Student: The target is a DUF262 domain-containing protein from Flavobacteriaceae, possibly just one domain of it, with this sequence: MNTPIKNQILSHKSWKDLEPKVNENLETYDSYYERIEKLNYSHIPKEVIHQWIFPLYNDQNSIKNYSWIDLSKVKFDLIEVKTSFFNDLSIIDDNKKMVNEYPINKFALWHRKFWEDNGTWEIPPIIIDVASFINEKPDNSEMNGKYQLIEGHNRLGTLKLLLKDGRIKIVEKHSVWVMLIED

The starting design is a 69-residue minibinder: MLEEAIEKVEEEARKYGFPLDTPGAPRVQLVVIKLAKKVAKEKGIDKELLKEIFKFFGFSEEEAEELAN

The two are predicted to dock like this:
């Protein structure tokens, strides 16, 4: 049974098309992707779906802030940004604690080794180009700044901690996925 | 021991699209609970170590205590 009718009304059809099975037997990503790859969303990178839409389909912040977007009309650019870029990145209120308080140890030992070996994250976080969406955004959606983080809050928190710590050599530029409107 | 158990949980969780760093999501929590208990049973891990595994994955001290029972 679904939660409030409001959430169903706010979500665009393209978000609903990407719904994982939510029954008692959780769908694996491989089974999920086989099912959805037949849909017309191949422009969305697999690792964007894997890190965000698939695991967070029912996350209240993802629904509130992004599920209204017509995903058939977006593109994802993989870009490299300087470490200082993140000083101006907007973080929604509910996720500020994760960015500012949670240490690297919280999530994965294999993440730690990748950071040690490479000086950055293995999987690029996802940000949204706010200007592309601000004029159509629902009133109750949170979108601020020039760019806002969609997913990767612990990775950003880890970056901040490691920069302060100084024990690991951090590279100058980091990869991010940018969601914007396709022209 | 703790590191090995954590690595095993993470390895299995990847099959379910375990998000790399969003442990509070309901789907992630369910996966972690299920897999941590499975690993603990398979490796004979006691309640105190299982509690530490849950805390590593983001459960509060109180939640981890309840789940490890």

How does it sit on the target?

Tutor: The structures and binding effects here are computed estimates, untested by experiment. The binder's first helix lies against target Ala108, Leu109 and Trp110, with Tyr16 at its end touching target Thr28. In the following loop, Asp21 forms a salt bridge with target Arg155, and Thr22 hydrogen-bonds to target Glu151. From the second helix, Arg27 rests against target Leu26, Phe54 and Pro55 and hydrogen-bonds to the backbone of target Glu27. From the third, Phe56 covers target Asn105 through Ala108.

Student: What does Arg14Tyr do in the first helix?

Tutor: It is predicted to be tolerated. Tyrosine keeps arginine's contact with target Trp110 and adds packing and a backbone hydrogen bond at target His50. The additions bring no clear benefit, so the start remains the working design.

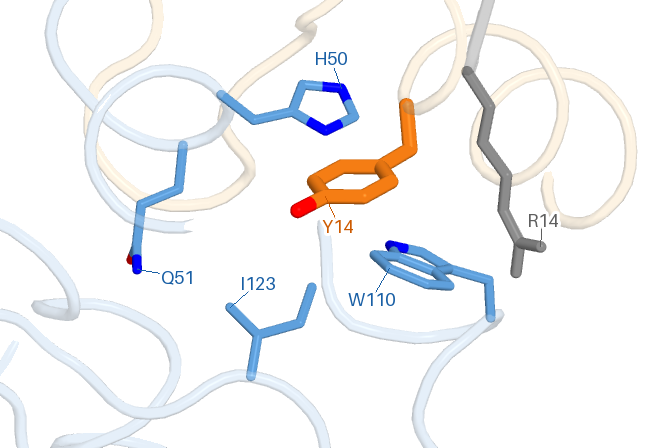
Arg14Tyr near target His50 and Trp110, with the old side chain gray, the new one orange and target residues blue. In every panel, a dashed line is a polar contact in that particular model; a bond that most other predictions lack is treated as absent in the text.

Student: And Phe56Ile in the third helix?

Tutor: This too is predicted to be tolerated. The ring lay along target Asn105 through Ala108, whereas isoleucine cannot be placed reliably, so the contacts leave the result unexplained. Phe56 stays.

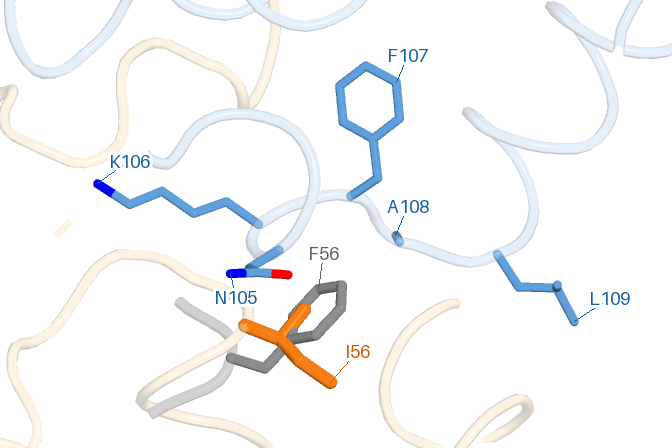
Phe56Ile beside target Asn105 through Leu109.

Student: What about Arg27Lys in the second helix?

Tutor: The edit is predicted to be damaging and is dropped. Lysine's position is uncertain, but it keeps the positive charge, so arginine's flat, hydrogen-bonding guanidinium group may matter beside target Phe54 and Pro55.

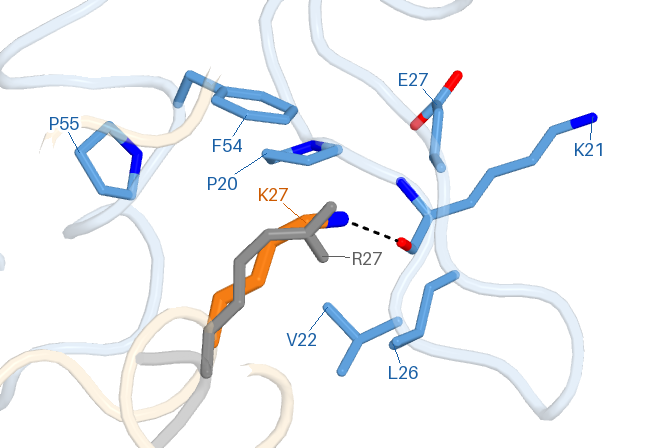
Arg27Lys near target Leu26, Glu27, Phe54 and Pro55.

Student: How does Arg27Tyr fare?

Tutor: Tyrosine is also predicted to be damaging, and Arg27 stays. The models give no dependable placement for the ring. Perhaps it is too rigid to copy arginine's combination of packing and hydrogen bonding to the target backbone.

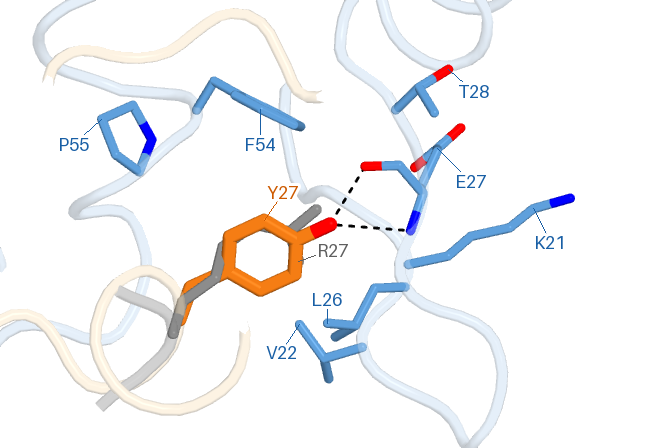
Arg27Tyr near target Glu27, Phe54 and Pro55.

Student: What happens with Tyr16Ile, at the end of the first helix?

Tutor: It is predicted to be strongly advantageous, and this variant becomes the working design. Tyrosine touched target Thr28; isoleucine touches both Thr28 and Leu26, and its backbone hydrogen-bonds to that of target Tyr29. The binder also shifts, bringing its Pro19, Ala25 and Val31 against target His50, Asp59 and Leu26, respectively, while giving up some contacts, including Arg27's with target Leu26. A compact, branched hydrophobic side chain probably lets this end of the helix seat better.

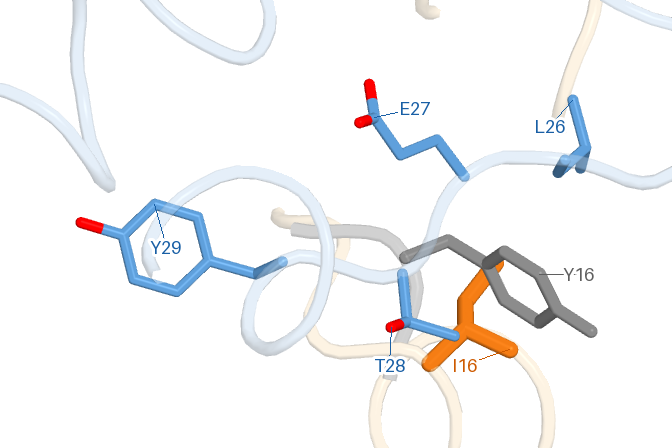
Tyr16Ile beside target Leu26, Thr28 and Tyr29.

Student: And Pro19Leu, in the loop that follows?

Tutor: That is predicted to be damaging, so proline stays. It sat against target His50 and Pro55, while leucine reaches toward target Gln51, Trp110 and Ile123. The binder's Ile16 and Ala25 lose their contacts with target Leu26 and Asp59. Proline restricts the backbone and may hold the loop in a shape that suits this surface.

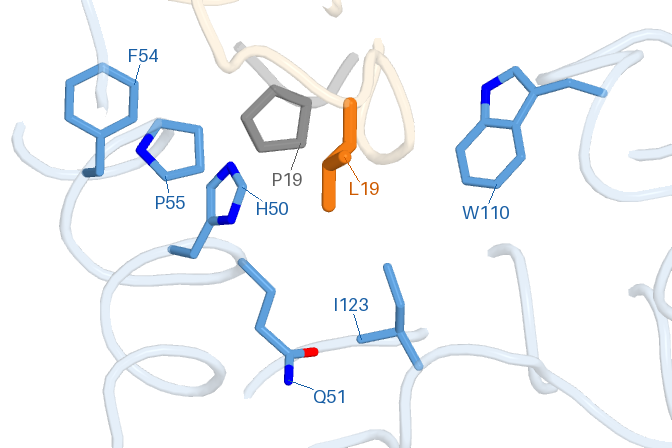
Pro19Leu among target His50, Gln51, Pro55, Trp110 and Ile123.

Student: What does Arg27Lys do in the shifted pose?

Tutor: Here it is predicted to be strongly damaging and is not kept. Arginine now lies against target Pro20 and Pro55 and hydrogen-bonds to the backbone of target Phe54. Lysine preserves the bond but trades those prolines for target Val22, and binder Pro26 loses target Asn58. Arginine's broad end plausibly fits against the proline rings better.

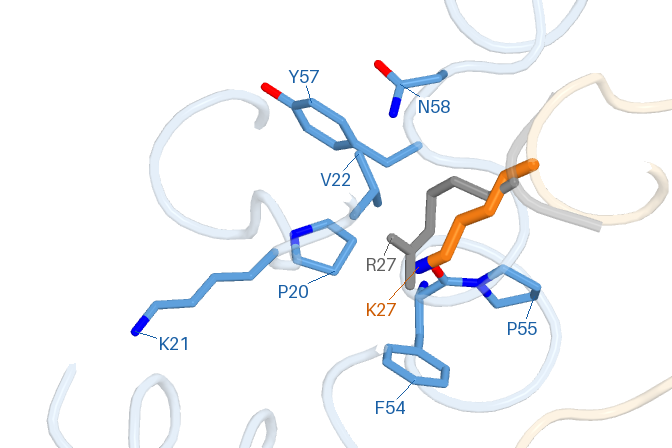
Arg27Lys near target Pro20, Val22, Phe54 and Pro55.

Student: What about Leu30Lys together with Gly58Glu?

Tutor: The pair is predicted to be advantageous, and both edits enter the working design. Position 30, in the second helix, makes no consistent target contact with either residue. Loop residue Gly58 made none either, but glutamate forms a salt bridge with target Lys106. Nearby, binder Phe56 leaves target Asn105 for Lys106 and Trp110. The charge pairing is a plausible explanation, though neither edit is assessed alone.

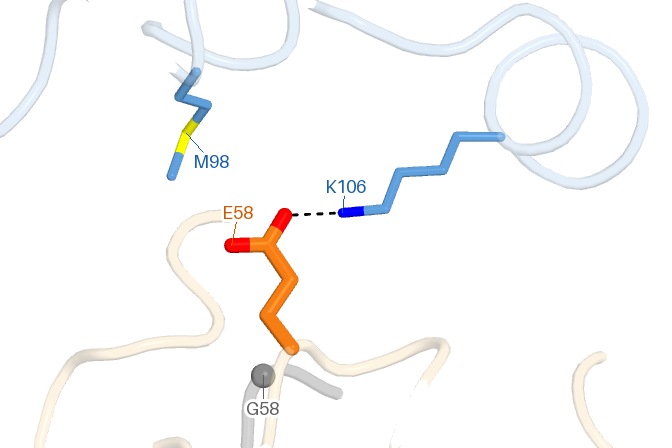
Gly58Glu near target Met98 and Lys106.

Student: And Val31Ala in the second helix?

Tutor: Alanine is predicted to be advantageous and is carried forward. Like valine, it touches target Leu26, and now binder Leu35 does too. Binder Ile6 also gains target Leu109, and Pro19 gains target Phe54. The smaller side chain may let the helix settle closer, and alanine generally suits helices better than valine does.

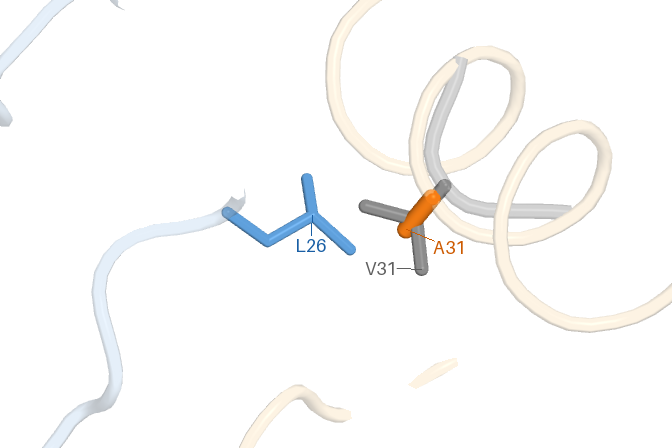
Val31Ala beside target Leu26.

Student: How does the loop respond to Ala25Ser?

Tutor: Serine is predicted to be tolerated. Both residues rest against target Asp59, and the hydroxyl finds no hydrogen bond there. Elsewhere, new hydrogen bonds to the target come with lost packing on its Leu109, perhaps an even trade. Ala25 stays.

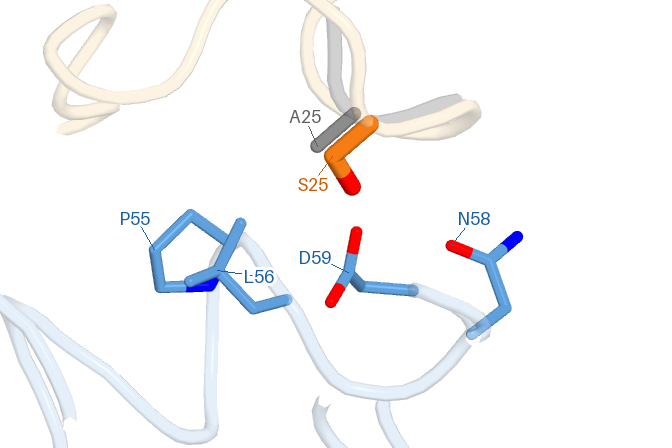
Ala25Ser near target Asn58 and Asp59.

Student: What about Lys55Arg in the third helix?

Tutor: The swap is predicted to be tolerated but is not adopted. It preserves the charge, and neither residue consistently reaches the target. Binder Glu10 loses its hydrogen bond to target Trp110 at no apparent cost.

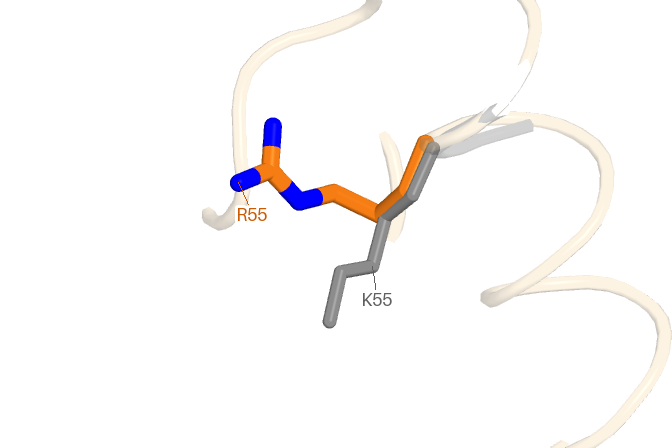
Lys55Arg, with no target residue close enough to be drawn.

Student: And Phe18Met, in the loop after the first helix?

Tutor: Methionine is predicted to be tolerated, leaving the working design unchanged. It covers target Phe54 and Pro55 as phenylalanine does, although neighboring Pro19 loses its own contact with Phe54. This suggests that the patch needs hydrophobic bulk more than an aromatic ring.

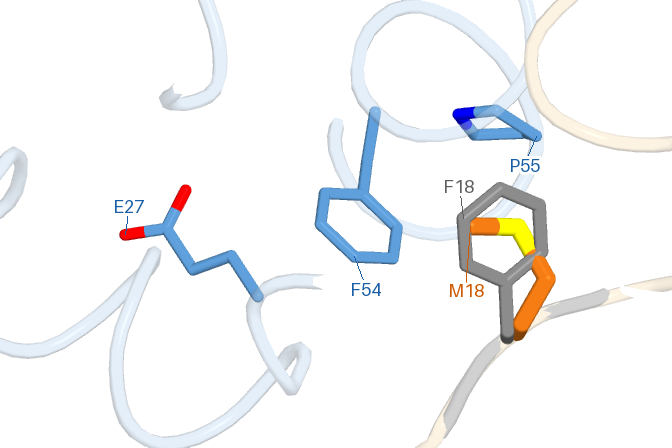
Phe18Met against target Phe54 and Pro55.

Student: What does Glu7Ala do in the first helix?

Tutor: It is predicted to be tolerated. Glutamate only grazes target Leu109 and alanine makes no lasting contact, so there is probably little to lose. Glu7 is retained.

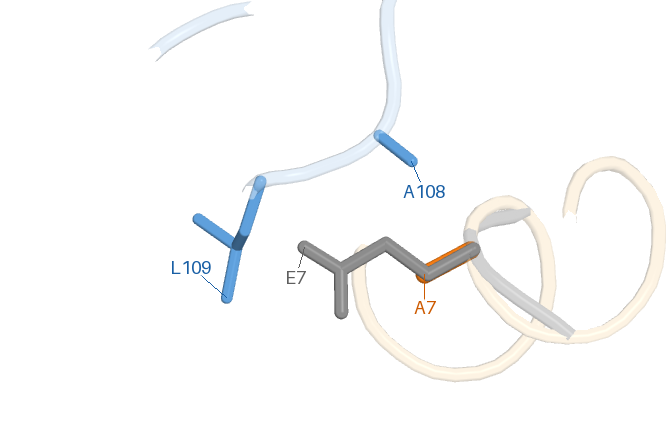
Glu7Ala near target Ala108 and Leu109.

Student: How about Phe56Met?

Tutor: Again, the edit is predicted to be tolerated and is not taken up. Phenylalanine leans on target Lys106, and methionine lets that contact go. Together with the isoleucine variant, this suggests the ring contributes little.

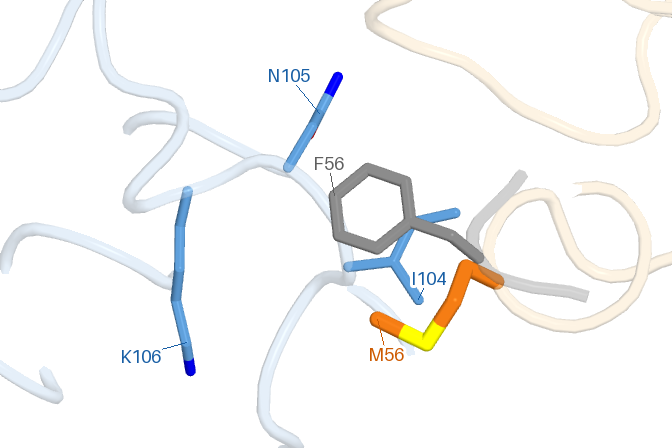
Phe56Met near target Asn105 and Lys106.

Student: What happens when Glu10Trp and Leu35Val are combined?

Tutor: Together they are predicted to be strongly damaging, and both are dropped. In the first helix, tryptophan still touches target Trp110 but lacks glutamate's hydrogen bond to it. In the second, the shorter valine no longer reaches target Leu26, and binder Lys34 loses that contact too. Tolerated variants also lose the Trp110 bond, so the weakened packing around Leu26 or tryptophan's bulk seems a likelier cause, but the edits cannot be separated.

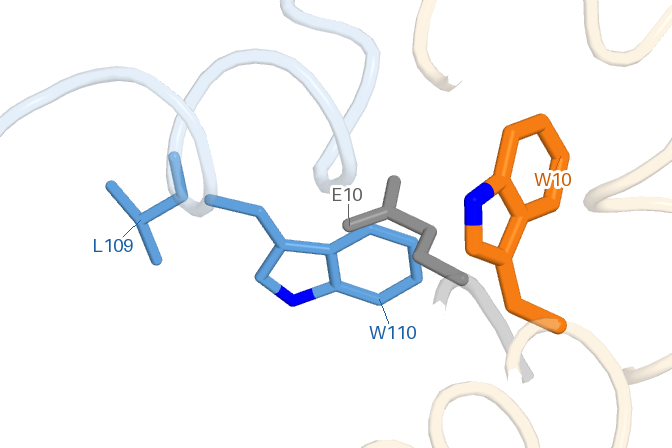
Glu10Trp beside target Leu109 and Trp110.

Student: And Arg27Val?

Tutor: Valine is predicted to be strongly damaging, so arginine remains. The models cannot place it with confidence. It is presumably too short to span target Pro20 and Pro55, and its side chain cannot hydrogen-bond to the backbone of target Phe54.

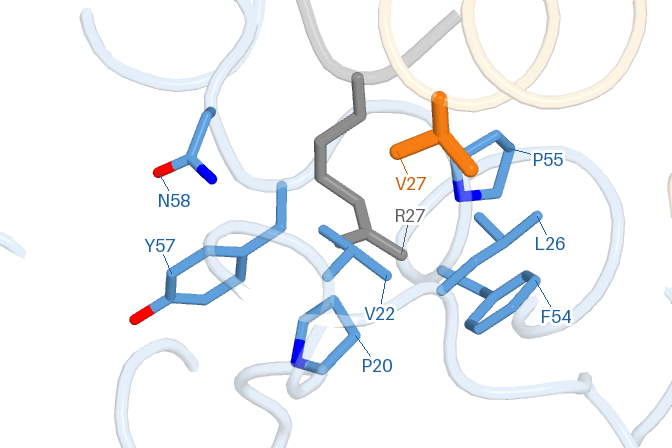
Arg27Val near target Pro20, Phe54 and Pro55.

Student: What does Arg14Asp do?

Tutor: The charge reversal is predicted to be tolerated. Arg14 no longer touches the target consistently in the working design, and aspartate does not either, which probably explains the indifference. Arg14 stays.

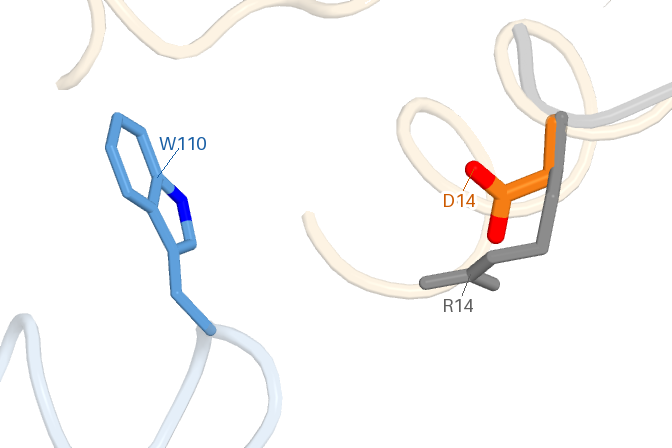
Arg14Asp near target Trp110.

Student: What about Ile16Met with Phe18Arg?

Tutor: This combination is predicted to be strongly damaging and is not kept. Isoleucine sat on target Leu26 and Thr28, and phenylalanine on target Phe54 and Pro55; neither replacement has a reliable position. Methionine gives up the branched shape, and arginine brings charge to a nonpolar patch. Either or both could be responsible.

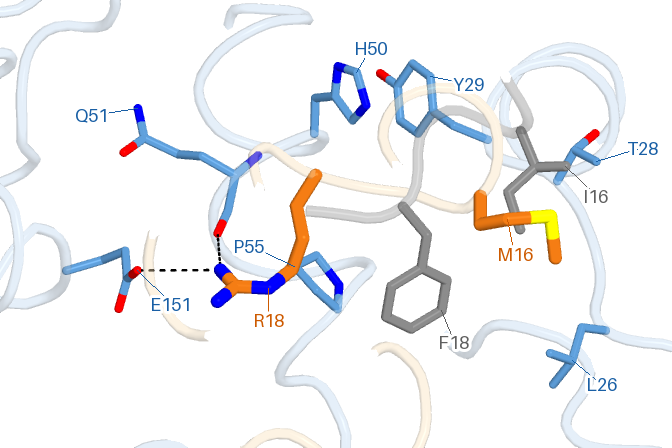
Ile16Met and Phe18Arg near target Leu26, Thr28, Tyr29 and Pro55.

Student: Which design comes out best overall?

Tutor: The one carrying Tyr16Ile, Leu30Lys, Val31Ala and Gly58Glu. It is predicted to bind far better than the start, with a confidently modeled interface. Its sequence is: MLEEAIEKVEEEARKIGFPLDTPGAPRVQKAVIKLAKKVAKEKGIDKELLKEIFKFFEFSEEEAEELAN

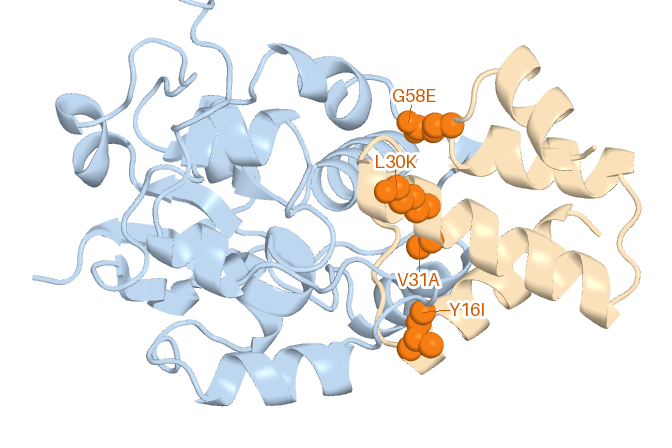
The final complex, with the target pale blue, the binder pale orange and side chains that differ from the start as orange spheres.

Student: So what does this target want from a binder?

Tutor: The predictions favor close hydrophobic packing around target Leu26: a compact, branched isoleucine at binder position 16 and a small alanine at 31, with Leu35 alongside. At target Phe54 and Pro55, they favor phenylalanine or methionine at binder position 18, proline at 19 and arginine at 27, which combines packing with a hydrogen bond to the target backbone.

Glutamate at binder position 58 pairs with target Lys106, though its predicted benefit comes jointly with Lys30. The binder's Asp21 and Thr22 keep their polar contacts with target Arg155 and Glu151, but no variant probes them. Binder positions 7, 14, 25, 55 and 56 accept the substitutions tried, without gain.

The predictions argue against replacing Arg27, even with lysine, against leucine at 19, and against the pairs Glu10Trp with Leu35Val and Ile16Met with Phe18Arg. Fit appears to matter more than bulk here, since both advantageous single edits make a side chain smaller.